A short helix, the loop leading into it and the strand running alongside form the patch that this antibody Fv covers on its target, the biopolymer transporter ExbD from Actinomycetota. All the structures and binding outcomes here come from computation rather than experiment.

Target: MPERYDLRAMQYGPDPMMFFEDTFNRISAELNPGQEATVVVNPEKMNEPVAQIANLAEASGLSVIMVRETASDEAVIEVKKRAA

Starting antibody: VH: DVQLQESGPSLVKPSQTLSLTCSVTGDSITSNAWSWIRKFPGNRLEYMGYVYPSGNAFYNPSLKSRISITRDTSKNQYYLDLNSVTTEDTATYYCANLNLDYWGQGTLVTVSA VL: DIVLTQSPATLSVTPGNSVSLSCRASQSVGKKLHWYQQKSHESPRLLIKAATERMSGIPSRFSGSGSGTDFTLSINSVETEDFGMYFCQQQHGVTWTFGGGTKLEIK

The two are predicted to dock like this:
């Protein structure tokens, strides 16, 4: 079953790119190769587009499967940890 | 220093597939996501879509059934295929990185019988 | 789609004078609004990101302001190399859109 990381209530800080870089590195370390996860973010808490945030997952060894914005304050990023 | 260069045919007939290549130098294409944009006659810009390092691509819904963006990491290139073109697809096509701060020089593609 | 309306369509100015270019969004884009310059036969050049952040190498006579739906690009003391097209672009939604452009030309 895909893991779920709901980050909407978290504080992204003054540098959301740094927050998400660190967060995707931690998520990647927690997942096994081939494991999927759903990451939920609040686009209203950052100036960066969700696609740019999702690209940080690619740098952390996660493949971005899906990016969808479901509400003004909710976007879903589906990822899969790449095989070792 | 990152540089992008579009290449492909300058003339395509209606109903054919428009196929373009973006060659990237100065960086690996696996270090970023990469975009295609076009500018129509009359200075209207349209964002077409982008591809992640993993090969997953995301498209402007207005193009969804006709567009494909792919990449070949061994050649450090990524590609645009636009199917079933009409004269309304005549435009200058640009490749760029995801954030649109590095652009290729653009290539004019004319769709004409 | 979020529609970006730029005004005026054409702005004629004598070098040395200052100008302001307007971009209005059909719905709020927060600060996810960017400004590009495109001269004849050149590619677009990113000037201002996130409404107010001037890119490295862009002269200080360029500045951006606004958030939500109303945005302005200001050019103080226009120079001859500034003539060309200016586009705004939003990255708020999943479909990124550009404004129709403002042509800055010599009076």
């Amino acid at each position: 079953m895909p893991e779920r990381y709901d980050l909407r209530a978290m504080q992204y800080g003054p540098d959301p790119m740094m927050f998400f870089e660190d967060t995707f590195n931690r998520i990647s370390a927690e997942l096994n190769p081939g494991q999927e996860a759903t990451v939920v973010v609040n686009p209203e808490k950052m100036n960066e587009p969700v696609a740019q945030i999702a690209n940080l997952a690619e740098a952390s060894g996660l493949s971005v499967i899906m990016v969808r914005e479901t509400a003004s304050d909710e976007a879903v990023i589906e990822v899969k940890k790449r095989a070792a | 220093d990152v540089q992008l260069q579009e290449s492909g045919p300058s003339l395509v007939k209606p109903s054919q597939t428009l196929s373009l290549t973006c060659s990237v130098t100065g960086d690996s294409i696996t270090s970023n996501a990469w975009s295609w944009i076009r500018k129509f006659p009359g200075n209207r810009l349209e964002y077409m879509g982008y591809v992640y390092p993993s090969g997953n691509a995301f498209y402007n819904p207005s193009l969804k059934s006709r567009i494909s963006i792919t990449r070949d990491t061994s050649k450090n290139q990524y590609y645009l295929d636009l199917n079933s073109v009409t004269t309304e697809d005549t435009a200058t096509y640009y490749c760029a990185n995801l954030n649109l701060d590095y652009w290729g020089q653009g290539t004019l593609v004319t769709v004409s019988a | 789609d979020i529609v970006l309306t730029q005004s005026p369509a054409t702005l004629s100015v004598t070098p040395g004078n200052s100008v302001s270019l307007s971009c209005r969004a059909s719905q709020s884009v927060g600060k996810k609004l960017h400004w590009y310059q495109q001269k004849s036969h050149e590619s677009p050049r990113l000037l201002i990101k996130a409404a107010t952040e001037r890119m490295s190498g862009i002269p200080s006579r360029f500045s951006g302001s606004g958030s939500g739906t109303d945005f302005t690009l200001s050019i103080n003391s226009v120079e001859t190399e500034d003539f060309g097209m200016y586009f705004c672009q939003q990255q708020h939604g999943v479909t990124w859109t550009f404004g129709g452009g403002t042509k800055l030309e010599i009076k």

Residues are numbered sequentially along each chain. At the outset, heavy CDR-H2 lies across the target's helix (Ala51 to Glu58) and strand (around Val64), while CDR-H3 meets the beginning of the helix. The light chain covers the target's loop from Pro43 to Pro49 and reaches Glu69 farther along the strand. Each mutant is built on the baseline, the best design so far, and compared with it.

Changing heavy Tyr52 to Trp, light Lys32 to Phe and light Gly93 to Glu is expected to reduce affinity sharply. No reliable binding pose emerges. In the baseline, heavy Tyr52 hydrogen bonds to the backbone of target Ala51, and light Lys32 to that of target Pro43 and Met46. Phe cannot make the lysine's bonds, Trp is bulkier than Tyr, and the new Glu would sit near the like-charged target Glu69. Any of these could be responsible.

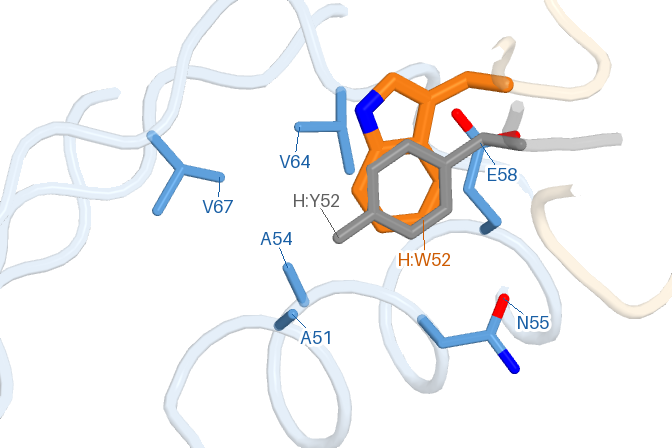
Heavy Tyr52 to Trp near target Ala51, Asn55 and Val64, with the old side chain gray, the new one orange and target residues blue. The close-ups each come from a single predicted structure, whose polar contacts are dashed; the text follows the consensus of the predictions, so the two can differ.

On its own, light Gly93 to Ser is expected to enhance affinity. Both residues only graze target Glu69 from CDR-L3, so the contacts do not explain the gain. Ser93 joins the baseline.

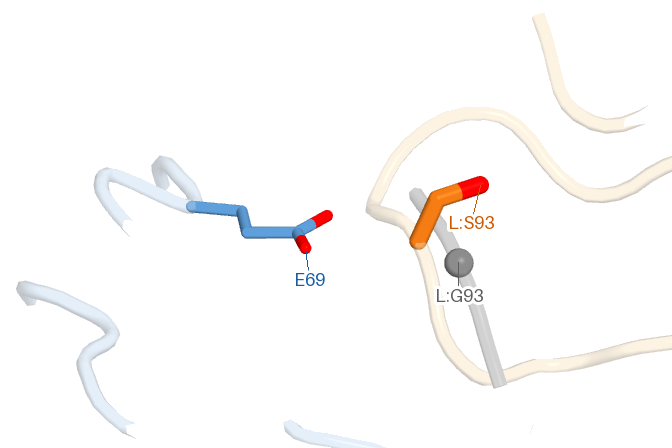
Light Gly93 to Ser beside target Glu69.

Heavy Asn99 to Tyr with light Ser93 to Tyr is expected to reduce affinity greatly. The complex can no longer be modelled with confidence. Heavy Asn99 had packed against target Gln52 and hydrogen bonded to it, while light Ser93 just brushed target Glu69. One or both sites may lack room for an aromatic ring.

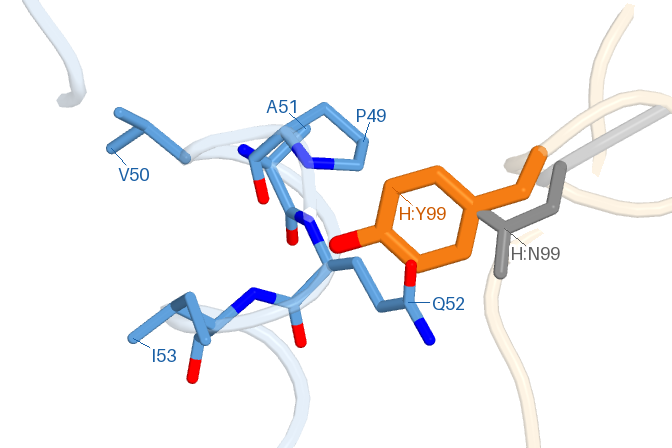
Heavy Asn99 to Tyr, laid onto the earlier design's pose, with target Pro49 through Ile53.

The next mutant combines heavy Ser54 to Asp, light Lys31 to Thr and light His92 to Asn, and a large reduction in affinity is expected. It too has no dependable pose. The two light residues had made only glancing contacts, but heavy Ser54 had hydrogen bonded to target Glu58 through both backbone and side chain. Replacing a hydroxyl donor with an acid next to another acid is a plausible cause, though it is not tested alone.

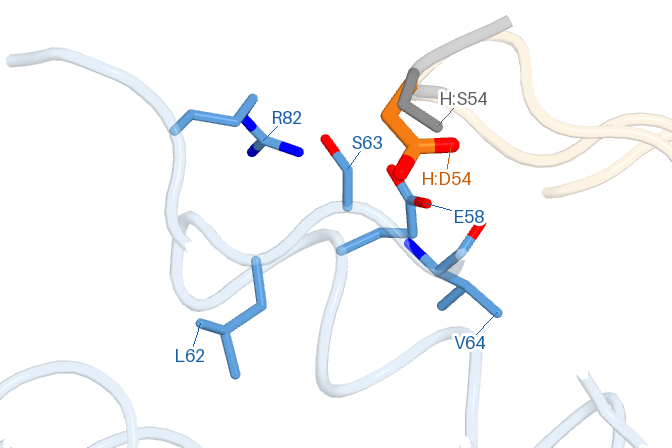
Heavy Ser54 to Asp, laid onto the earlier design's pose, near target Glu58, Ser63 and Arg82.

With heavy Asn56 to Arg and light Lys31 to Arg, affinity is expected to fall steeply. The mutant finds no convincing placement. Heavy Asn56 had bonded to the backbone of target Val64, and light Lys31 had scarcely reached target Asn47. A long, charged arginine may fit poorly against the hydrophobic stretch of strand, but the two changes cannot be separated.

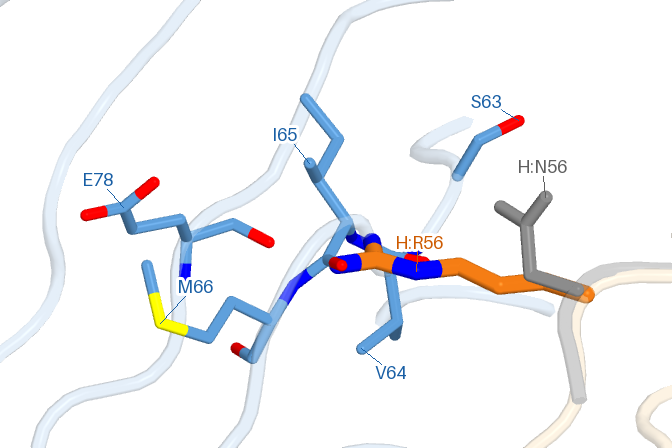
Heavy Asn56 to Arg, laid onto the earlier design's pose, beside target Ser63 through Met66.

Together, heavy Asn32 to Asp, heavy Asn56 to Val and light Val94 to Leu are expected to enhance affinity. Heavy Asp32 keeps the hydrogen bond to target Asn55. Heavy Val56 gives up the backbone bond to target Val64 and rests lightly by Val64 and Ile65, while heavy Phe58 loses its packing on that isoleucine. The longer light Leu94 adds target Glu69 to its existing contacts with Val67 and Arg68. Wider nonpolar coverage of the strand may outweigh the losses, and all three changes are carried forward.

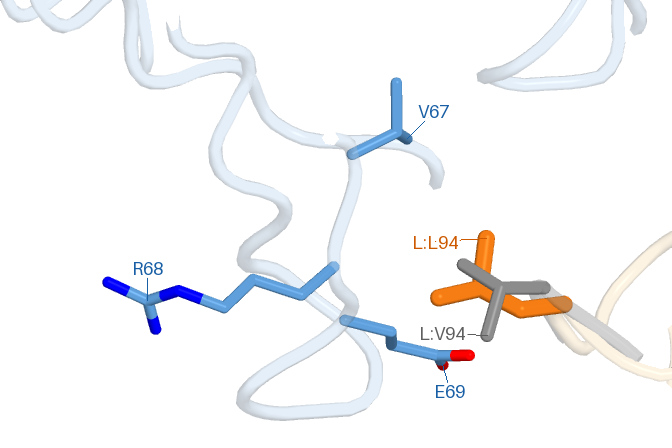
Light Val94 to Leu against target Val67, Arg68 and Glu69.

Pairing heavy Tyr52 to Phe with light His92 to Lys is expected to reduce affinity. Without its hydroxyl, the heavy-chain ring loses the bond to the backbone of target Ala51, although it gains packing on target Val67. Light Lys92 picks up a bond to the backbone of target Ser72. Those gains apparently fall short here.

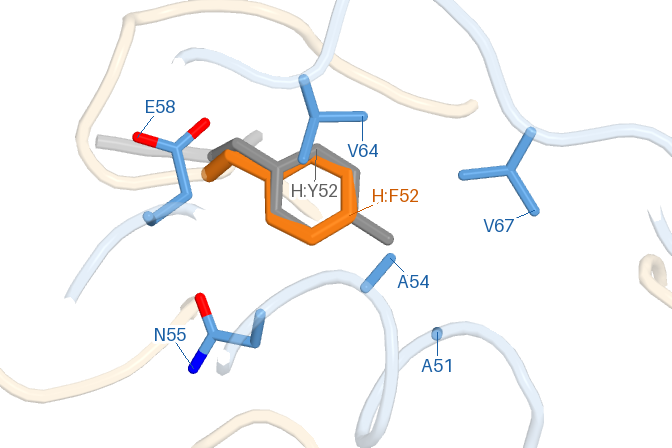
Heavy Tyr52 to Phe among target Ala51, Ala54, Asn55, Glu58, Val64 and Val67.

The single change of light Lys32 to Ala is expected to reduce affinity severely. From CDR-L1, the lysine had bonded to the backbone of target Pro43 and Met46 and lain along Asn47, Glu48 and Pro49. Alanine retains only a faint touch on Asn47. The heavy chain also loses contacts with target Gln52 and Ala54, which suggests that the lysine, with its long stem and amine tip, steadies the whole interface.

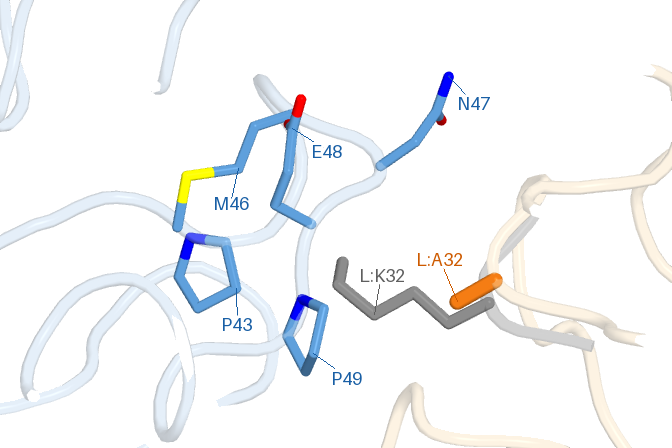
Light Lys32 to Ala beside target Pro43 and Met46 through Pro49.

A mutant with heavy Tyr52 to Phe, light Glu53 to Thr and light Ser93 to Gly is expected to lower affinity. Heavy Phe52 packs broadly but again lacks the bond to target Ala51. Light position 53 has no stable target contact with either residue, and light 93 still only skims target Glu69. Nearby, light Leu94 loses target Arg68 and light Trp96 loses target Pro49, so a looser CDR-L3 may contribute.

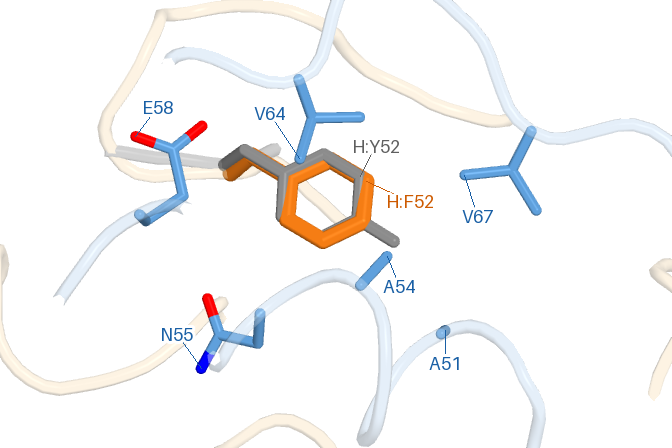
Heavy Tyr52 to Phe with target Ala51, Ala54, Asn55, Glu58, Val64 and Val67.

Tested alone, light His92 to Lys is expected to leave affinity about the same. Like the histidine, the lysine makes only marginal contact with target Glu69 and Ser72, and the bond to Ser72 does not reappear. This points to heavy Phe52 as the likelier liability when the two were paired. The baseline keeps His92.

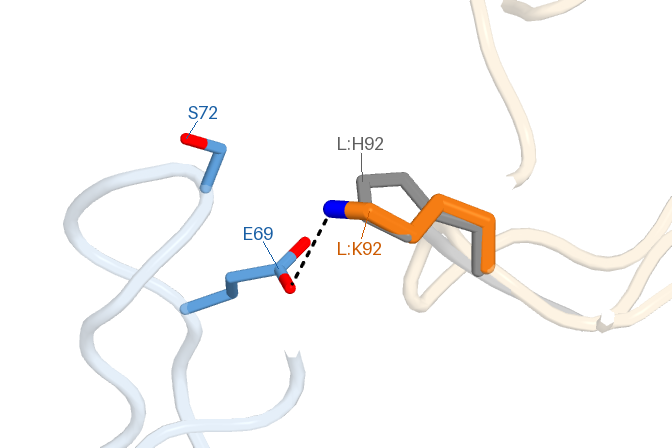
Light His92 to Lys near target Glu69 and Ser72.

When heavy Tyr52 to Phe comes with heavy Phe58 to Ile, affinity is expected to rise. Heavy Phe52 trades the hydrogen bond to target Ala51 and the contact with Glu58 for packing on Ala51 and Val67. Heavy Phe58 had by now no steady target contact, and the Ile replacing it just reaches Val67. Heavy Asn99 loses some packing on target Gln52. Since Phe52 fared worse in two mutants that kept Phe58, its value may depend on its neighbor, or Ile58 may supply the gain. Both enter the baseline.

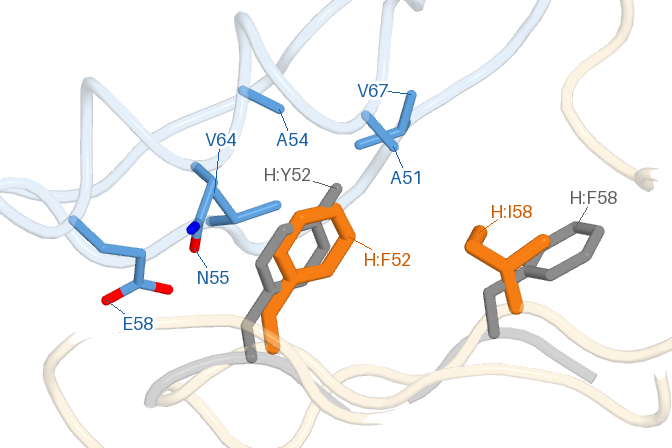
Heavy Tyr52 to Phe and heavy Phe58 to Ile, with target residues including Ala51, Val64 and Val67.

Heavy Ser31 to Leu, heavy Ala33 to Tyr and light Leu94 to Tyr are jointly expected to reduce affinity drastically. No trustworthy pose results. The two small heavy residues had sat at the fringe of target Asn55, while light Leu94 had packed along target Val67 to Glu69 and bonded to Glu69 through its backbone. All three replacements are larger, so crowding is a reasonable guess.

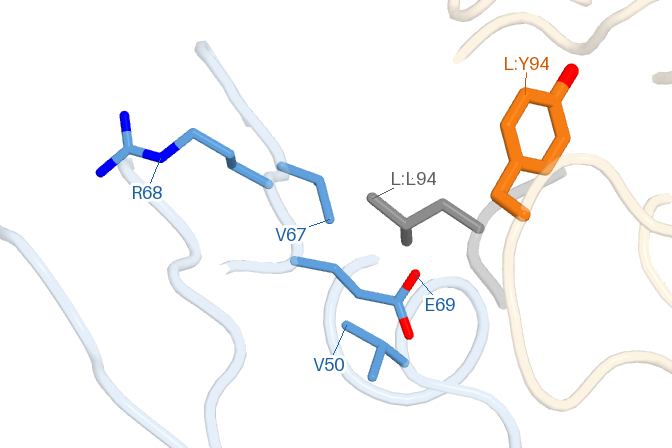
Light Leu94 to Tyr, laid onto the earlier design's pose, with target Val50, Val67, Arg68 and Glu69.

Affinity is expected to drop substantially with heavy Val56 to Asn, heavy Asn99 to Asp and light Ser93 to Gly. Heavy Asn56 regains the backbone bond to target Val64 but gives up the valine's packing on Ile65, and light Leu94 loses its hold on target Glu69. Heavy Asp99 still bonds to target Gln52, yet it brings a negative charge to an already acidic target surface. That charge or the lost packing could matter, and restoring a hydrogen bond evidently does not compensate.

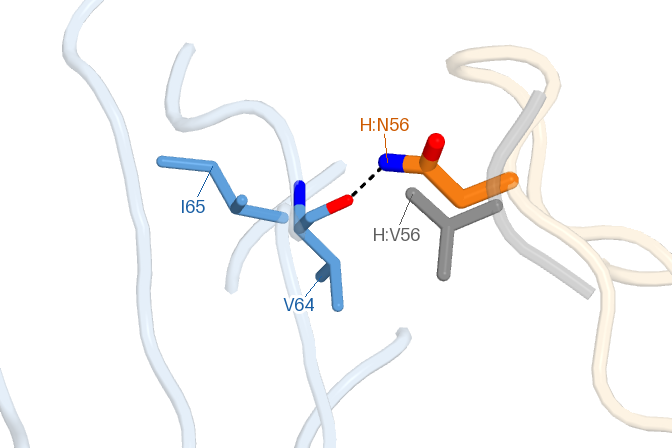
Heavy Val56 to Asn beside target Val64 and Ile65.

Heavy Tyr50 to Pro is expected to make little difference to affinity. The tyrosine's packing on target Ala51 disappears, as do the contact of light Trp96 with that alanine and the bond from heavy Asn99 to target Gln52. Heavy Ile58 meanwhile settles onto target Val67, perhaps offsetting the losses. Tyr50 stays.

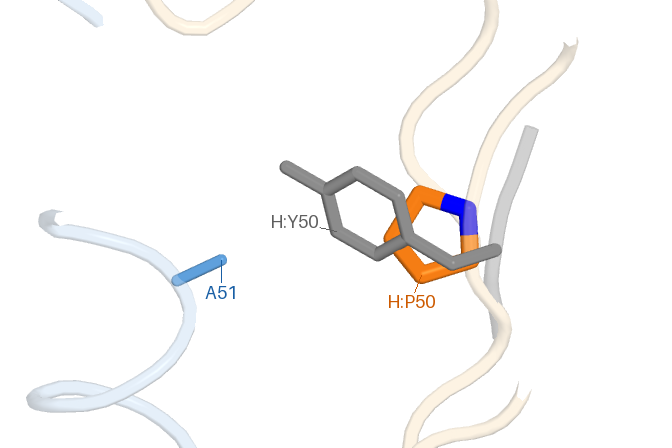
Heavy Tyr50 to Pro near target Ala51.

For heavy Ser31 to Ala, affinity is expected to hold roughly steady. Either residue is only just within reach of target Asn55, so the hydroxyl seems to add little. The baseline retains Ser31.

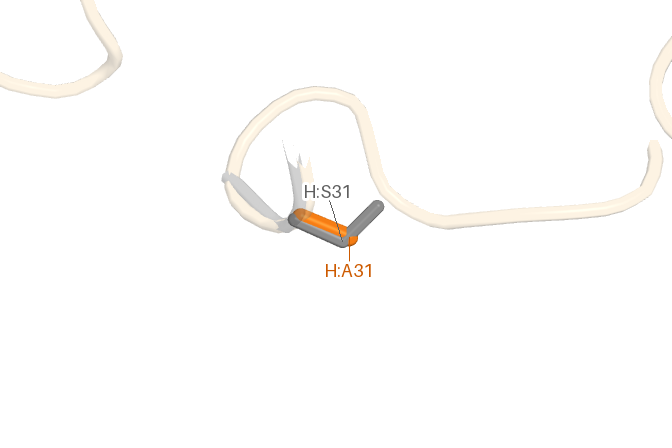
Heavy Ser31 to Ala, with no target residue close enough to be drawn.

Combining heavy Pro53 to Asn with light Ser93 to Gly is expected to enhance affinity. The proline could only pack against target Glu58, whereas the asparagine both packs and donates a hydrogen bond. Heavy Ser54 gains packing on target Val64. Light Gly93 now makes a backbone bond to target Glu69, as light Leu94 loses its own bond and packing there. The extra bond to Glu58 is an appealing explanation, especially as Ser had earlier outdone Gly, but neither change is isolated here. Both are kept.

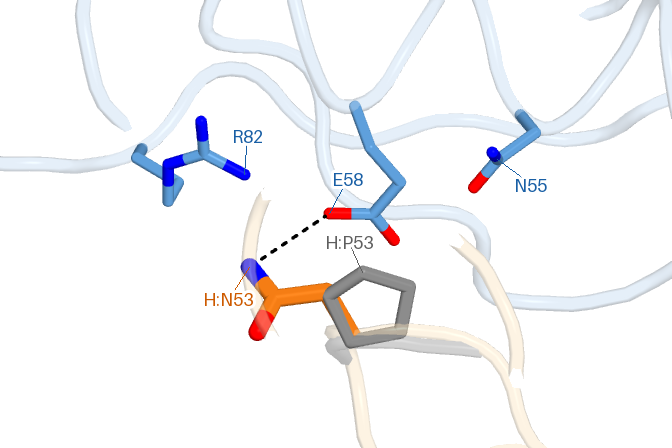
Heavy Pro53 to Asn with target Asn55, Glu58 and Arg82.

Heavy Phe52 to Tyr together with heavy Ile58 to Glu is expected to reduce affinity by a wide margin. The tyrosine packs on the same target residues as the phenylalanine, without recovering its old bond to Ala51. Heavy Glu58 grazes target Val67 much as Ile did, and light Leu94 regains packing on target Glu69. The contacts reveal little, but an unpaired hydroxyl or a charge beside this hydrophobic patch could be costly to shield from water.

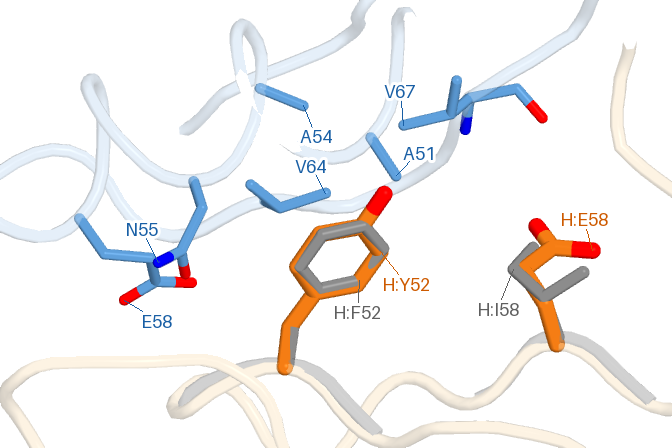
Heavy Phe52 to Tyr and heavy Ile58 to Glu, with target residues including Ala51, Val64 and Val67.

The best design overall is therefore the baseline that gained heavy Asn53. It differs from the start by heavy Asp32, Phe52, Asn53, Val56 and Ile58 and light Leu94, with light 93 back at Gly. Its interface is modelled confidently, and its predicted affinity is far higher than the starting antibody's.

Final antibody: VH: DVQLQESGPSLVKPSQTLSLTCSVTGDSITSDAWSWIRKFPGNRLEYMGYVFNSGVAIYNPSLKSRISITRDTSKNQYYLDLNSVTTEDTATYYCANLNLDYWGQGTLVTVSA VL: DIVLTQSPATLSVTPGNSVSLSCRASQSVGKKLHWYQQKSHESPRLLIKAATERMSGIPSRFSGSGSGTDFTLSINSVETEDFGMYFCQQQHGLTWTFGGGTKLEIK

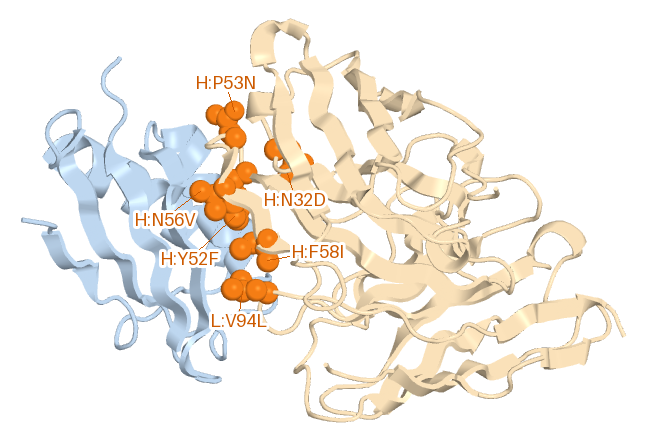
The whole final complex, with the target pale blue, the binder pale orange and side chains that differ from the start as orange spheres.

For this target, the predictions favor a hydrophobic center with well-placed hydrogen bonds around it. The clearest single requirement is light Lys32, reaching the backbone of the target's loop at Pro43 and Met46. Target Ala51, Val64, Ile65 and Val67 suit nonpolar partners: heavy Phe52 when accompanied by Ile58, along with heavy Val56, heavy Leu98, light Leu94 and light Trp96. On the helix, target Glu58 is best met by small neutral donors, heavy Asn53 and Ser54, while heavy Asp32 and Asn99 bond to target Asn55 and Gln52. Light 93 does best as Gly or Ser, depending on context, and heavy 31, heavy 50 and light 92 each tolerate the one substitution tried there alone.

The predictions argue against cutting light Lys32 down to Ala. More tentatively, since these changes came in groups, they disfavor acids at heavy 54, 58 and 99 or light 93, Arg at heavy 56, Trp at heavy 52, and Tyr at heavy 33 and 99 or light 93 and 94.